Scientist: The surface this binder covers is a patch of strands and loops, with exposed tyrosines and several acidic side chains, on a DUF2958 domain-containing protein from Campylobacterota.

The target sequence is: MSKLIPQTLRSNIPDLCETEGSTNPLCHVKLFTPDSNWTWFIIEFSKADAKTCYGYVQGMDSELGYFTLEELESIHGPLGLAIERDISFTPTPLAQIKKDEHESR

The starting design, an 87-residue minibinder, is: MSEEEKKKLKEFEKALEKLAKAAEKGESPEEIKKLMDEVVEAAKKSPEAKKEFHKQVPPIFLKAAKGPNKKFLNRLLRNGLKAVVSQ

In silico complex, binder last:
């Protein structure tokens, strides 16, 4: 899967459970709906299946959880726009993401 | 692979098939947890089964995790991954 997470970025993303025990892991990739209010921050990416992600999801609520690239590729917003990767995003600690979210409410 | 390893891998595959069917049918969280525990224990018995666990189990759970039990199933998946991750 090269559309949402390029191969050049995948080697830098921890495998599933590699950030277990960290209270402030890095978010390596930001994916977002260009025509809605949803954002996915990827913390871990499965090397075994190249599909499964663990990350921080901002939608109706904000929470940590699992999702797949296939799931994201099927999502289109109200104007029919697909999810995009924020190419200007640099790896950012989860605590900073949460702080920024709180301050922009 | 030895005959012993083939038997253990088949045992894992049977447990996995039960879990996949239960997840697809939307069985209760309690039933899915029971089947996941069985899959985890079977995976621990074989290096080959551990590899298959990491490849096959997360997508199965995430198909099931689209309903009201999403948080519970996500927690169950993380616990199962932790239990098998000894690599």
């Amino acid at each position: 899967m090269s559309k949402l997470i390029p191969q050049t970025l995948r080697s830098n993303i921890p495998d599933l459970c590699e950030t277990e025990g960290s209270t402030n892991p890095l978010c390596h990739v930001k994916l977002f709906t260009p025509d809605s209010n949803w954002t996915w921050f990827i913390i871990e990416f499965s090397k075994a299946d190249a599909k499964t992600c663990y990350g921080y999801v901002q939608g109706m609520d904000s929470e940590l959880g699992y999702f797949t690239l296939e799931e994201l590729e099927s999502i289109h917003g109200p104007l029919g726009l697909a999810i995009e990767r924020d190419i200007s995003f640099t790896p950012t600690p989860l605590a900073q993401i949460k702080k920024d979210e709180h301050e922009s409410r | 692979m030895s005959e012993e390893e083939k038997k253990k891998l088949k045992e894992f595959e049977k447990a996995l098939e039960k879990l996949a069917k239960a997840a697809e049918k939307g069985e209760s969280p309690e039933e899915i947890k029971k089947l996941m525990d069985e899959v985890v224990e079977a995976a621990k018995k074989s290096p080959e089964a551990k590899k298959e666990f990491h490849k096959q189990v997360p997508p199965i759970f995430l198909k099931a995790a689209k309903g009201p039990n999403k948080k519970f199933l996500n927690r169950l998946l993380r616990n199962g991954l932790k239990a098998v991750v000894s690599q």

How do they meet?

Colleague: All structures and changes in binding here come from computation, not measurement. The binder uses helices 3 and 4. Its Leu62, Asn74, Leu77, Arg78 and Leu81 gather around target Tyr66, while its Lys71, Arg78 and Lys82 form salt bridges with target glutamates. This design is our first running best.

Scientist: What's the likely effect of Pro58Tyr, in helix 3?

Colleague: Likely a large loss in binding. The proline rests against target Thr52, whereas the tyrosine variant cannot be placed reliably on the target. The bulky ring may simply not fit.

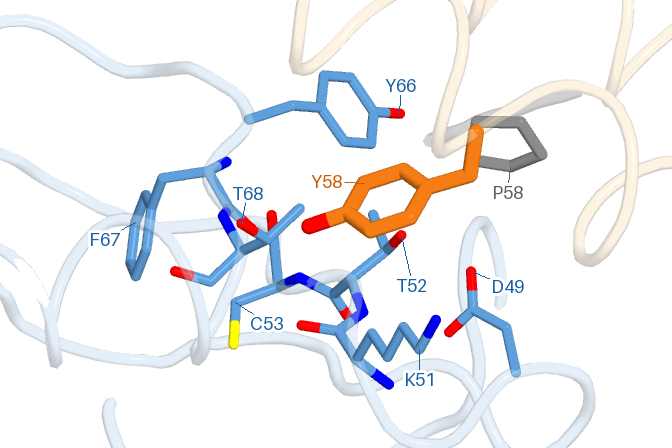
Pro58Tyr is overlaid on the earlier pose near target Thr52 and Tyr66, with the old side chain gray, the new one orange and target residues blue. Here and below, any dashes link polar atoms that lie close in one sampled model; only those that persist from model to model count as bonds in the text.

Scientist: In brief, what is the expected effect of Asn74Asp/Arg78Pro, in helix 4?

Colleague: It is expected to diminish binding greatly. Binder Asn74 hydrogen-bonds to the backbone of target Tyr66. Binder Arg78 pairs with target Glu20 and Glu44, lies against target Tyr54 and Tyr66, and hydrogen-bonds to the latter. The variant has no dependable pose. Proline removes that charge and could distort the helix, though the pair doesn't separate the causes.

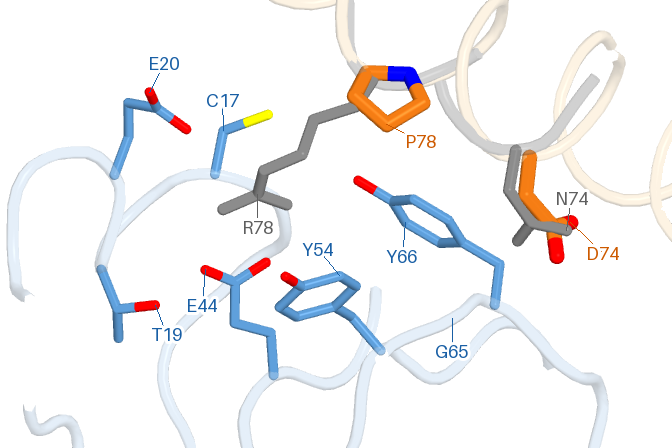
Asn74Asp/Arg78Pro is overlaid on the earlier pose beside target Glu20, Glu44, Tyr54 and Tyr66.

Scientist: How does binding shift, if at all, with Lys82Ala?

Colleague: It shifts downward in the prediction. This helix 4 lysine forms a salt bridge with target Glu20, which alanine cannot do. The variant's placement is uncertain, so either the lost charge or the shorter side chain could matter.

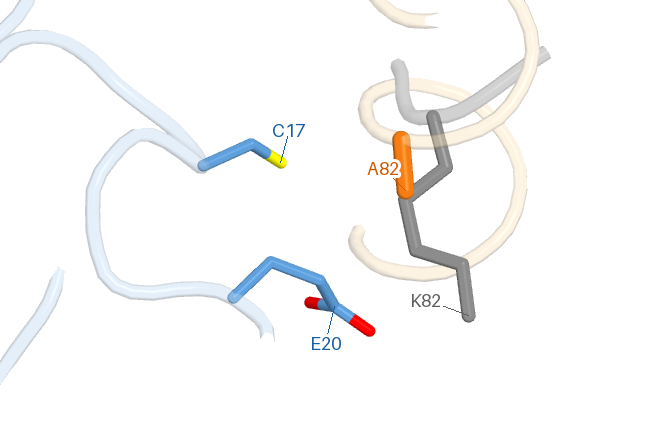
Lys82Ala is shown with target Cys17 and Glu20.

Scientist: Is Asn74His/Arg78Leu expected to increase affinity?

Colleague: No, a large decrease is expected, and no clear binding arrangement emerges. Leucine suits a helix but cannot reproduce the arginine's bridges to target Glu20 and Glu44. Histidine might also disturb the bond to the backbone of target Tyr66.

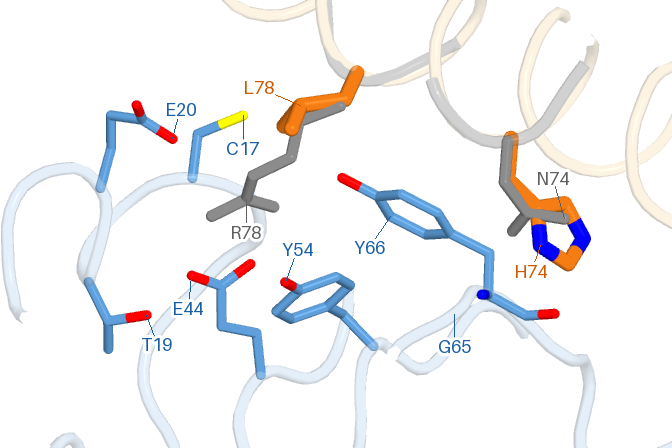
Asn74His/Arg78Leu is overlaid on the earlier pose near target Glu20, Glu44 and Tyr66.

Scientist: Is the interaction likely to be reinforced by His54Phe/Asn74Asp?

Colleague: Yes, likely reinforced a great deal, and this becomes the running best. In helix 3, phenylalanine only grazes target Ser46, Ala48 and Asp49, as histidine does. Binder Asp74 keeps the bond to the backbone of target Tyr66 and adds packing against target Gly65. Binder Lys70 gains a hydrogen bond to that same backbone, and binder Lys71 settles against target Glu63. Aspartate may help position those lysines, but neither replacement can take the credit alone.

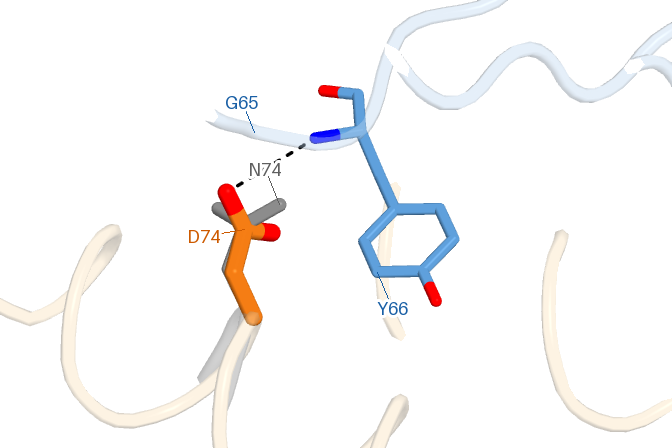
Asn74Asp is shown beside target Gly65 and Tyr66.

Scientist: True or false: with Lys71Glu/Asp74Glu, the binder no longer binds as well as the running best.

Colleague: True, it is predicted to bind far less well. Binder position 71 loses its bridge to target Glu63, plausibly through charge repulsion. The longer acid at 74 still touches target Tyr66 but loses the backbone bond. Binder Lys70 also leaves that backbone and pairs with target Glu63, while binder Leu62 comes off target Thr68.

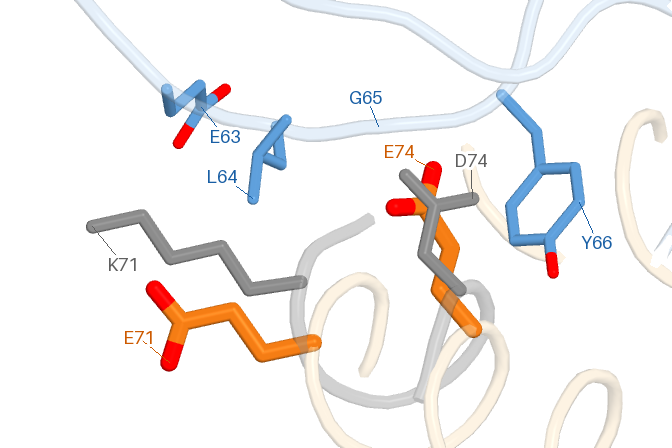
Lys71Glu/Asp74Glu is shown along target Glu63 through Tyr66.

Scientist: What's the likely effect of Asp74Leu/Leu77Pro?

Colleague: Likely a severe loss in binding. Both original residues contact target Tyr66, and the variant has no trustworthy pose. A leucine side chain cannot hydrogen-bond, and proline may bend helix 4, so either could be responsible.

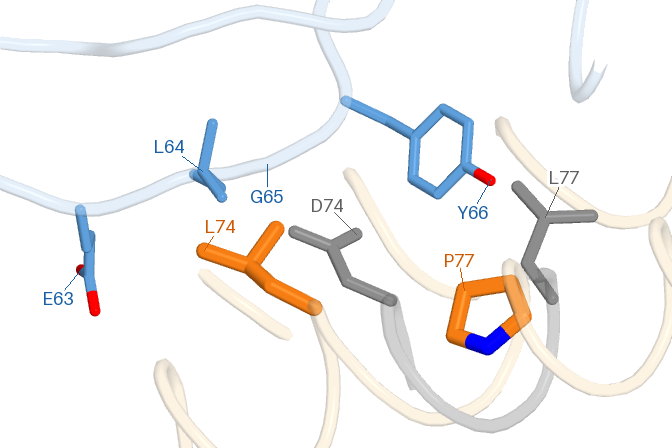
Asp74Leu/Leu77Pro appears with target Gly65 and Tyr66.

Scientist: Briefly, what should we expect from Phe54His/Arg78Tyr?

Colleague: Expect sharply diminished binding. The restored histidine just brushes target Ala48. Tyrosine at binder position 78 still lies against target Tyr54 and Tyr66, but the arginine's salt bridges and hydrogen bond are gone. That suggests packing alone is insufficient there, although the reversion may contribute.

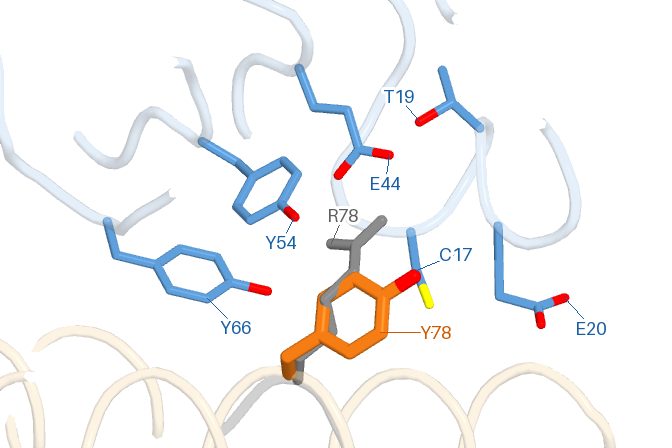
Arg78Tyr is shown among target Glu20, Glu44, Tyr54 and Tyr66.

Scientist: Which way, if any, does binding shift with Leu62Val, in helix 3?

Colleague: It shifts strongly upward in the prediction, so Leu62Val joins His54Phe/Asn74Asp in the running best. Valine touches target Tyr66, Phe67 and Thr68, just as leucine does, so those contacts don't explain the gain. Perhaps the shorter side chain lets the helix sit more comfortably against the strand.

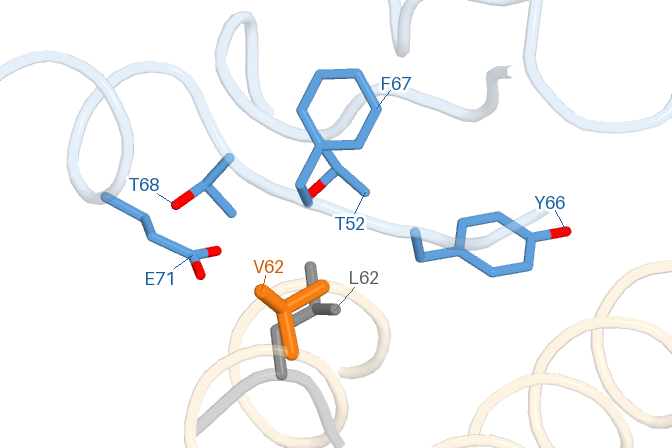
Leu62Val is shown facing target Tyr66, Phe67 and Thr68.

Scientist: True or false: Val62Trp binds less well than this running best.

Colleague: True, predicted binding is much weaker. Tryptophan packs against and hydrogen-bonds to target Thr52 and retains target Thr68, but gives up target Tyr66 and Phe67. Binder Lys55, Pro58 and Pro59 lose contact with target Ala48, Leu16 and Asp49, respectively. The large ring seems to displace helix 3.

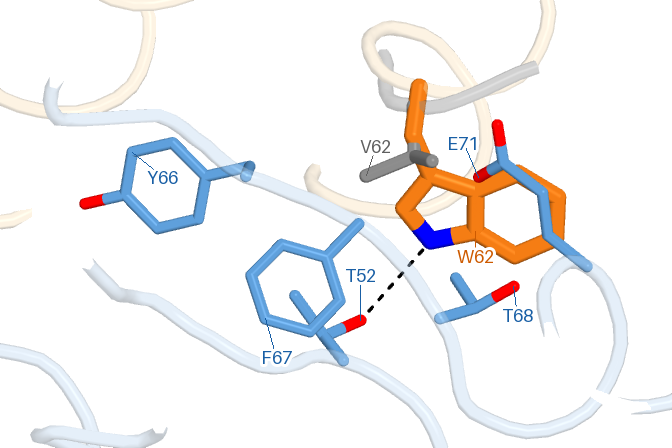
Val62Trp appears with target Thr52, Tyr66, Phe67 and Thr68.

Scientist: Should Lys66Arg/Asp74Gly increase affinity?

Colleague: No, a steep decrease is expected. In a binder loop, arginine turns a marginal contact with target Glu71 into a salt bridge. Glycine, however, hardly reaches target Tyr66, and binder positions 70 and 74 lose their bonds to its backbone. Binder Lys70 turns to target Glu63, and binder Pro59 leaves target Asp49. The new bridges apparently cannot make up for those losses.

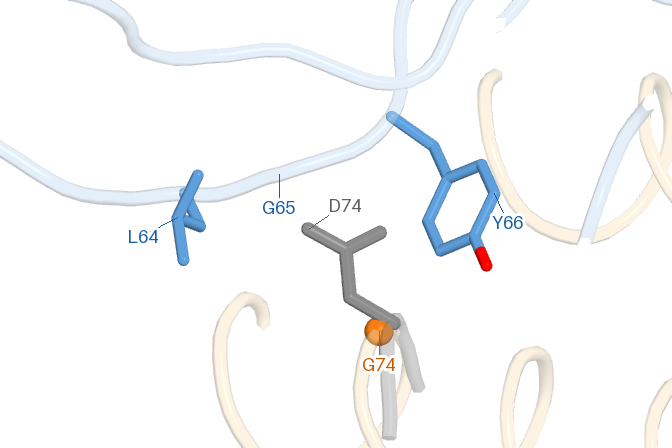
Asp74Gly is shown beside target Leu64, Gly65 and Tyr66.

Scientist: Is Pro58Leu/Val62Leu likely to reinforce the interaction?

Colleague: No, it is likely to undermine it badly. Binder Leu58 keeps the proline's contacts with target Leu16 and Thr52, but binder Leu62 trades target Tyr66 and Phe67 for Thr52. Packing on target Ala48 and Asp49 disappears, as does binder Lys71's bridge to target Glu63. Together, the larger side chains may crowd helix 3 out of position.

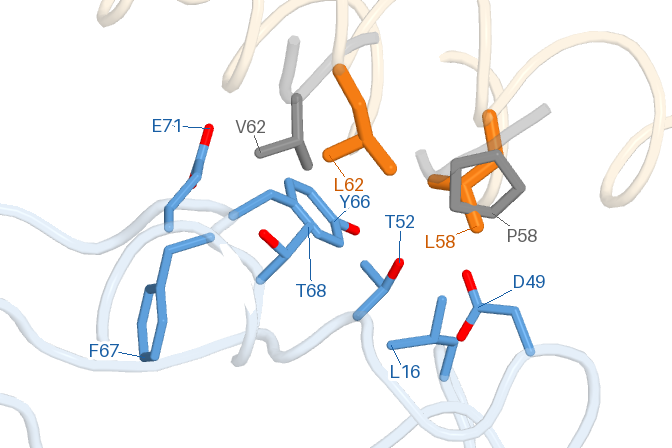
Pro58Leu/Val62Leu is shown with target Leu16, Thr52, Tyr66 and Thr68.

Scientist: What's the likely effect of Lys71Arg?

Colleague: Likely no real change, so the running best keeps lysine. Arginine preserves the packing and salt bridge with target Glu63, suggesting that either long, positive side chain serves at this helix 4 position.

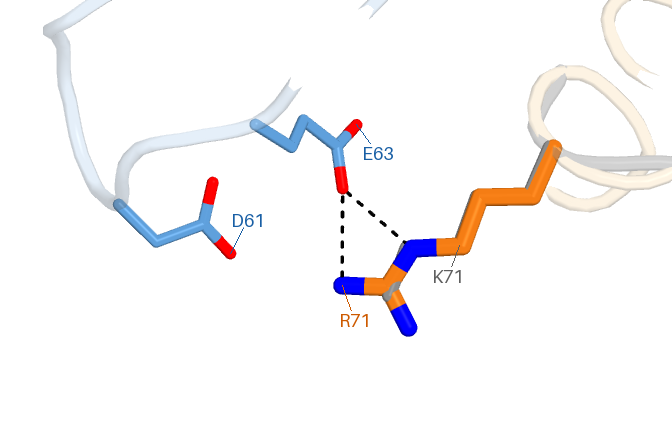
Lys71Arg appears near target Asp61 and Glu63.

Scientist: What is the short answer for Lys82Glu?

Colleague: It is expected to have essentially no effect, and it isn't carried forward. Glutamate still lies against target Glu20, now setting like charges close together, while binder Lys66 gains a bridge to target Glu71. That may compensate. Given the predicted loss with alanine, side-chain length may also matter more than charge here.

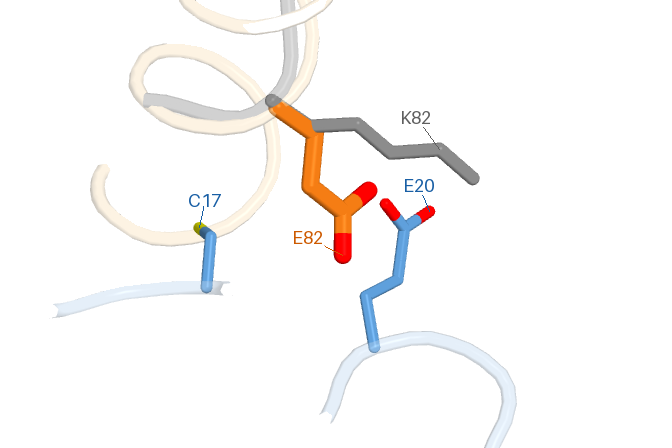
Lys82Glu is shown with target Cys17 and Glu20.

Scientist: Does binding shift with Leu81Pro?

Colleague: It is predicted to shift far downward. Leucine covers target Leu16, Cys17 and Tyr66, of which proline reaches only Cys17. Binder Arg78 also loses its bridge to target Glu20 and merely rests against it. Proline probably both removes hydrophobic packing and distorts helix 4.

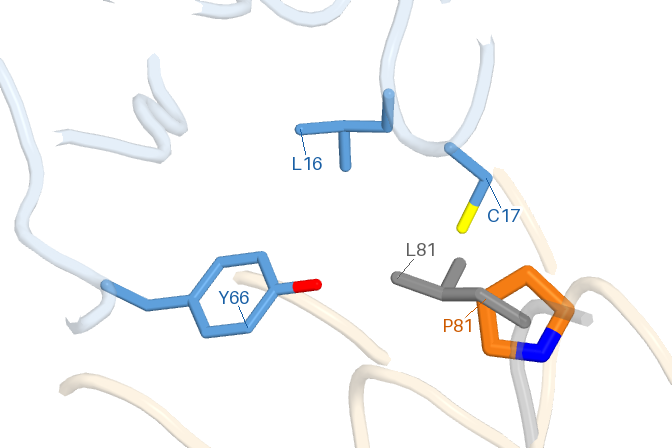
Leu81Pro is shown among target Leu16, Cys17 and Tyr66.

Scientist: Is an increase in affinity expected from Leu77Arg/Arg78Asn?

Colleague: No, a large decrease is expected, with no reliable pose to inspect. Both original residues lie against target Tyr66. Asparagine is short and neutral, and an arginine one position earlier points in a different direction from the helix, so it presumably cannot take over the bridges to target Glu20 and Glu44.

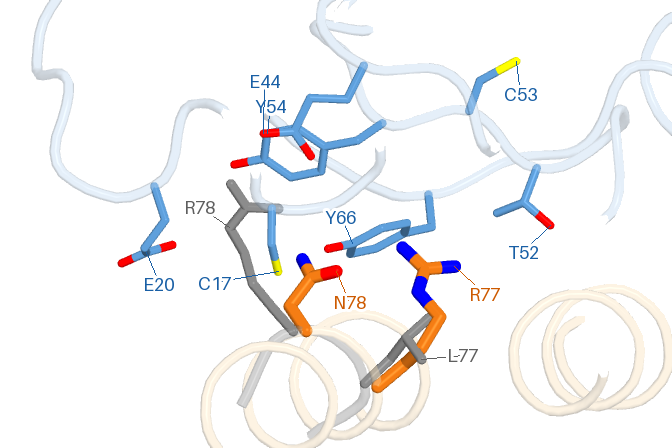
Leu77Arg/Arg78Asn is overlaid on the earlier pose near target Glu20, Glu44, Tyr54 and Tyr66.

Scientist: Is Val62Leu/Asn69Arg likely to strengthen the interaction?

Colleague: No, it is likely weakened. Binder position 69, in helix 4, makes no lasting target contact with either side chain. Leucine keeps the valine's partners and adds target Thr52, but binder Pro58 and Pro59 lose target Leu16 and Asp49, respectively. This fits a preference for a compact residue at 62, though the arginine's effect isn't isolated.

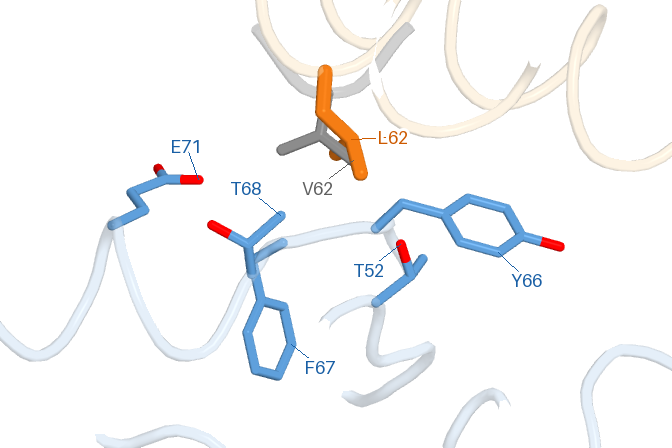
Val62Leu appears with target Thr52, Tyr66, Phe67 and Thr68.

Scientist: True or false: Pro59His/Asp74Met falls short of the running best.

Colleague: True, its modelled binding is far weaker. In helix 3, histidine exchanges the proline's packing against target Asp49 for glancing contact with target Thr52 and Glu70. Methionine touches target Tyr66 without bonding to its backbone, and binder Lys70 loses its bond there too. Binder Lys71's bridge to target Glu63 and binder Pro58's contact with target Leu16 also go, suggesting both helices are unsettled.

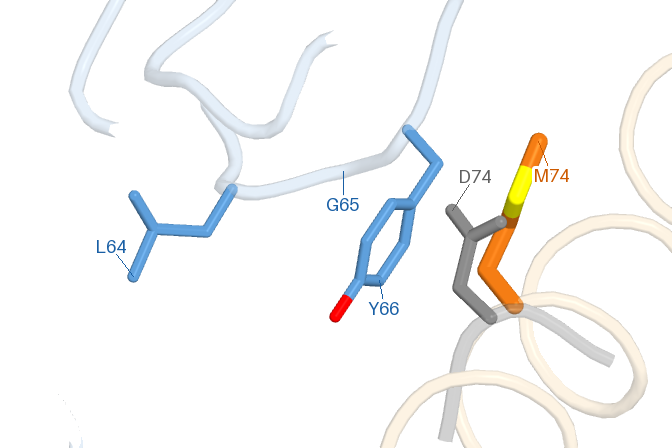
Asp74Met is shown beside target Leu64, Gly65 and Tyr66.

Scientist: Which design comes out best overall?

Colleague: The one carrying His54Phe/Leu62Val/Asn74Asp. It is predicted to bind far better than the start, with a confidently modelled interface.

Its sequence is: MSEEEKKKLKEFEKALEKLAKAAEKGESPEEIKKLMDEVVEAAKKSPEAKKEFFKQVPPIFVKAAKGPNKKFLDRLLRNGLKAVVSQ

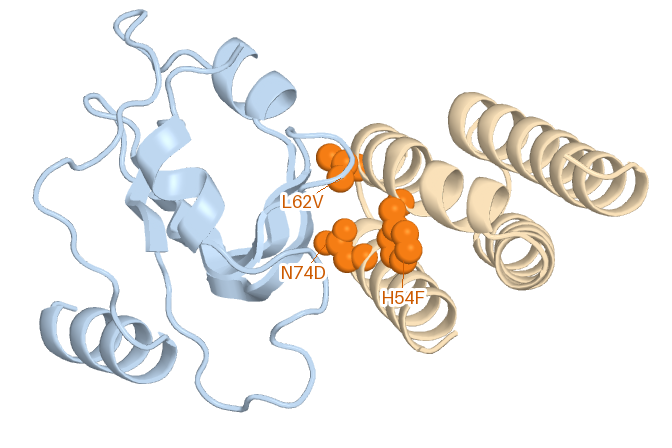
The final complex has the target in pale blue and the binder in pale orange, with the His54Phe/Leu62Val/Asn74Asp side chains as orange spheres.

Scientist: So what does this target want from a binder?

Colleague: The predictions favor hydrophobic packing around target Tyr66, from a compact valine at binder position 62 and leucines at 77 and 81. They also favor hydrogen bonds to that tyrosine's backbone from binder Lys70 and a short polar residue at 74. Aspartate serves there in the best design, though its gain comes together with binder Phe54.

For the acidic residues around that patch, they favor binder Arg78, which reaches target Glu20 and Glu44 while lying against the tyrosines, and lysine or arginine at binder position 71, facing target Glu63. Binder position 82 tolerates lysine or glutamate better than alanine, and the prolines at 58 and 59 seem worth keeping.

They disfavor extra bulk at binder positions 58 and 62, new prolines in helix 4, and variants that give up the backbone bonds to target Tyr66, even in exchange for new salt bridges.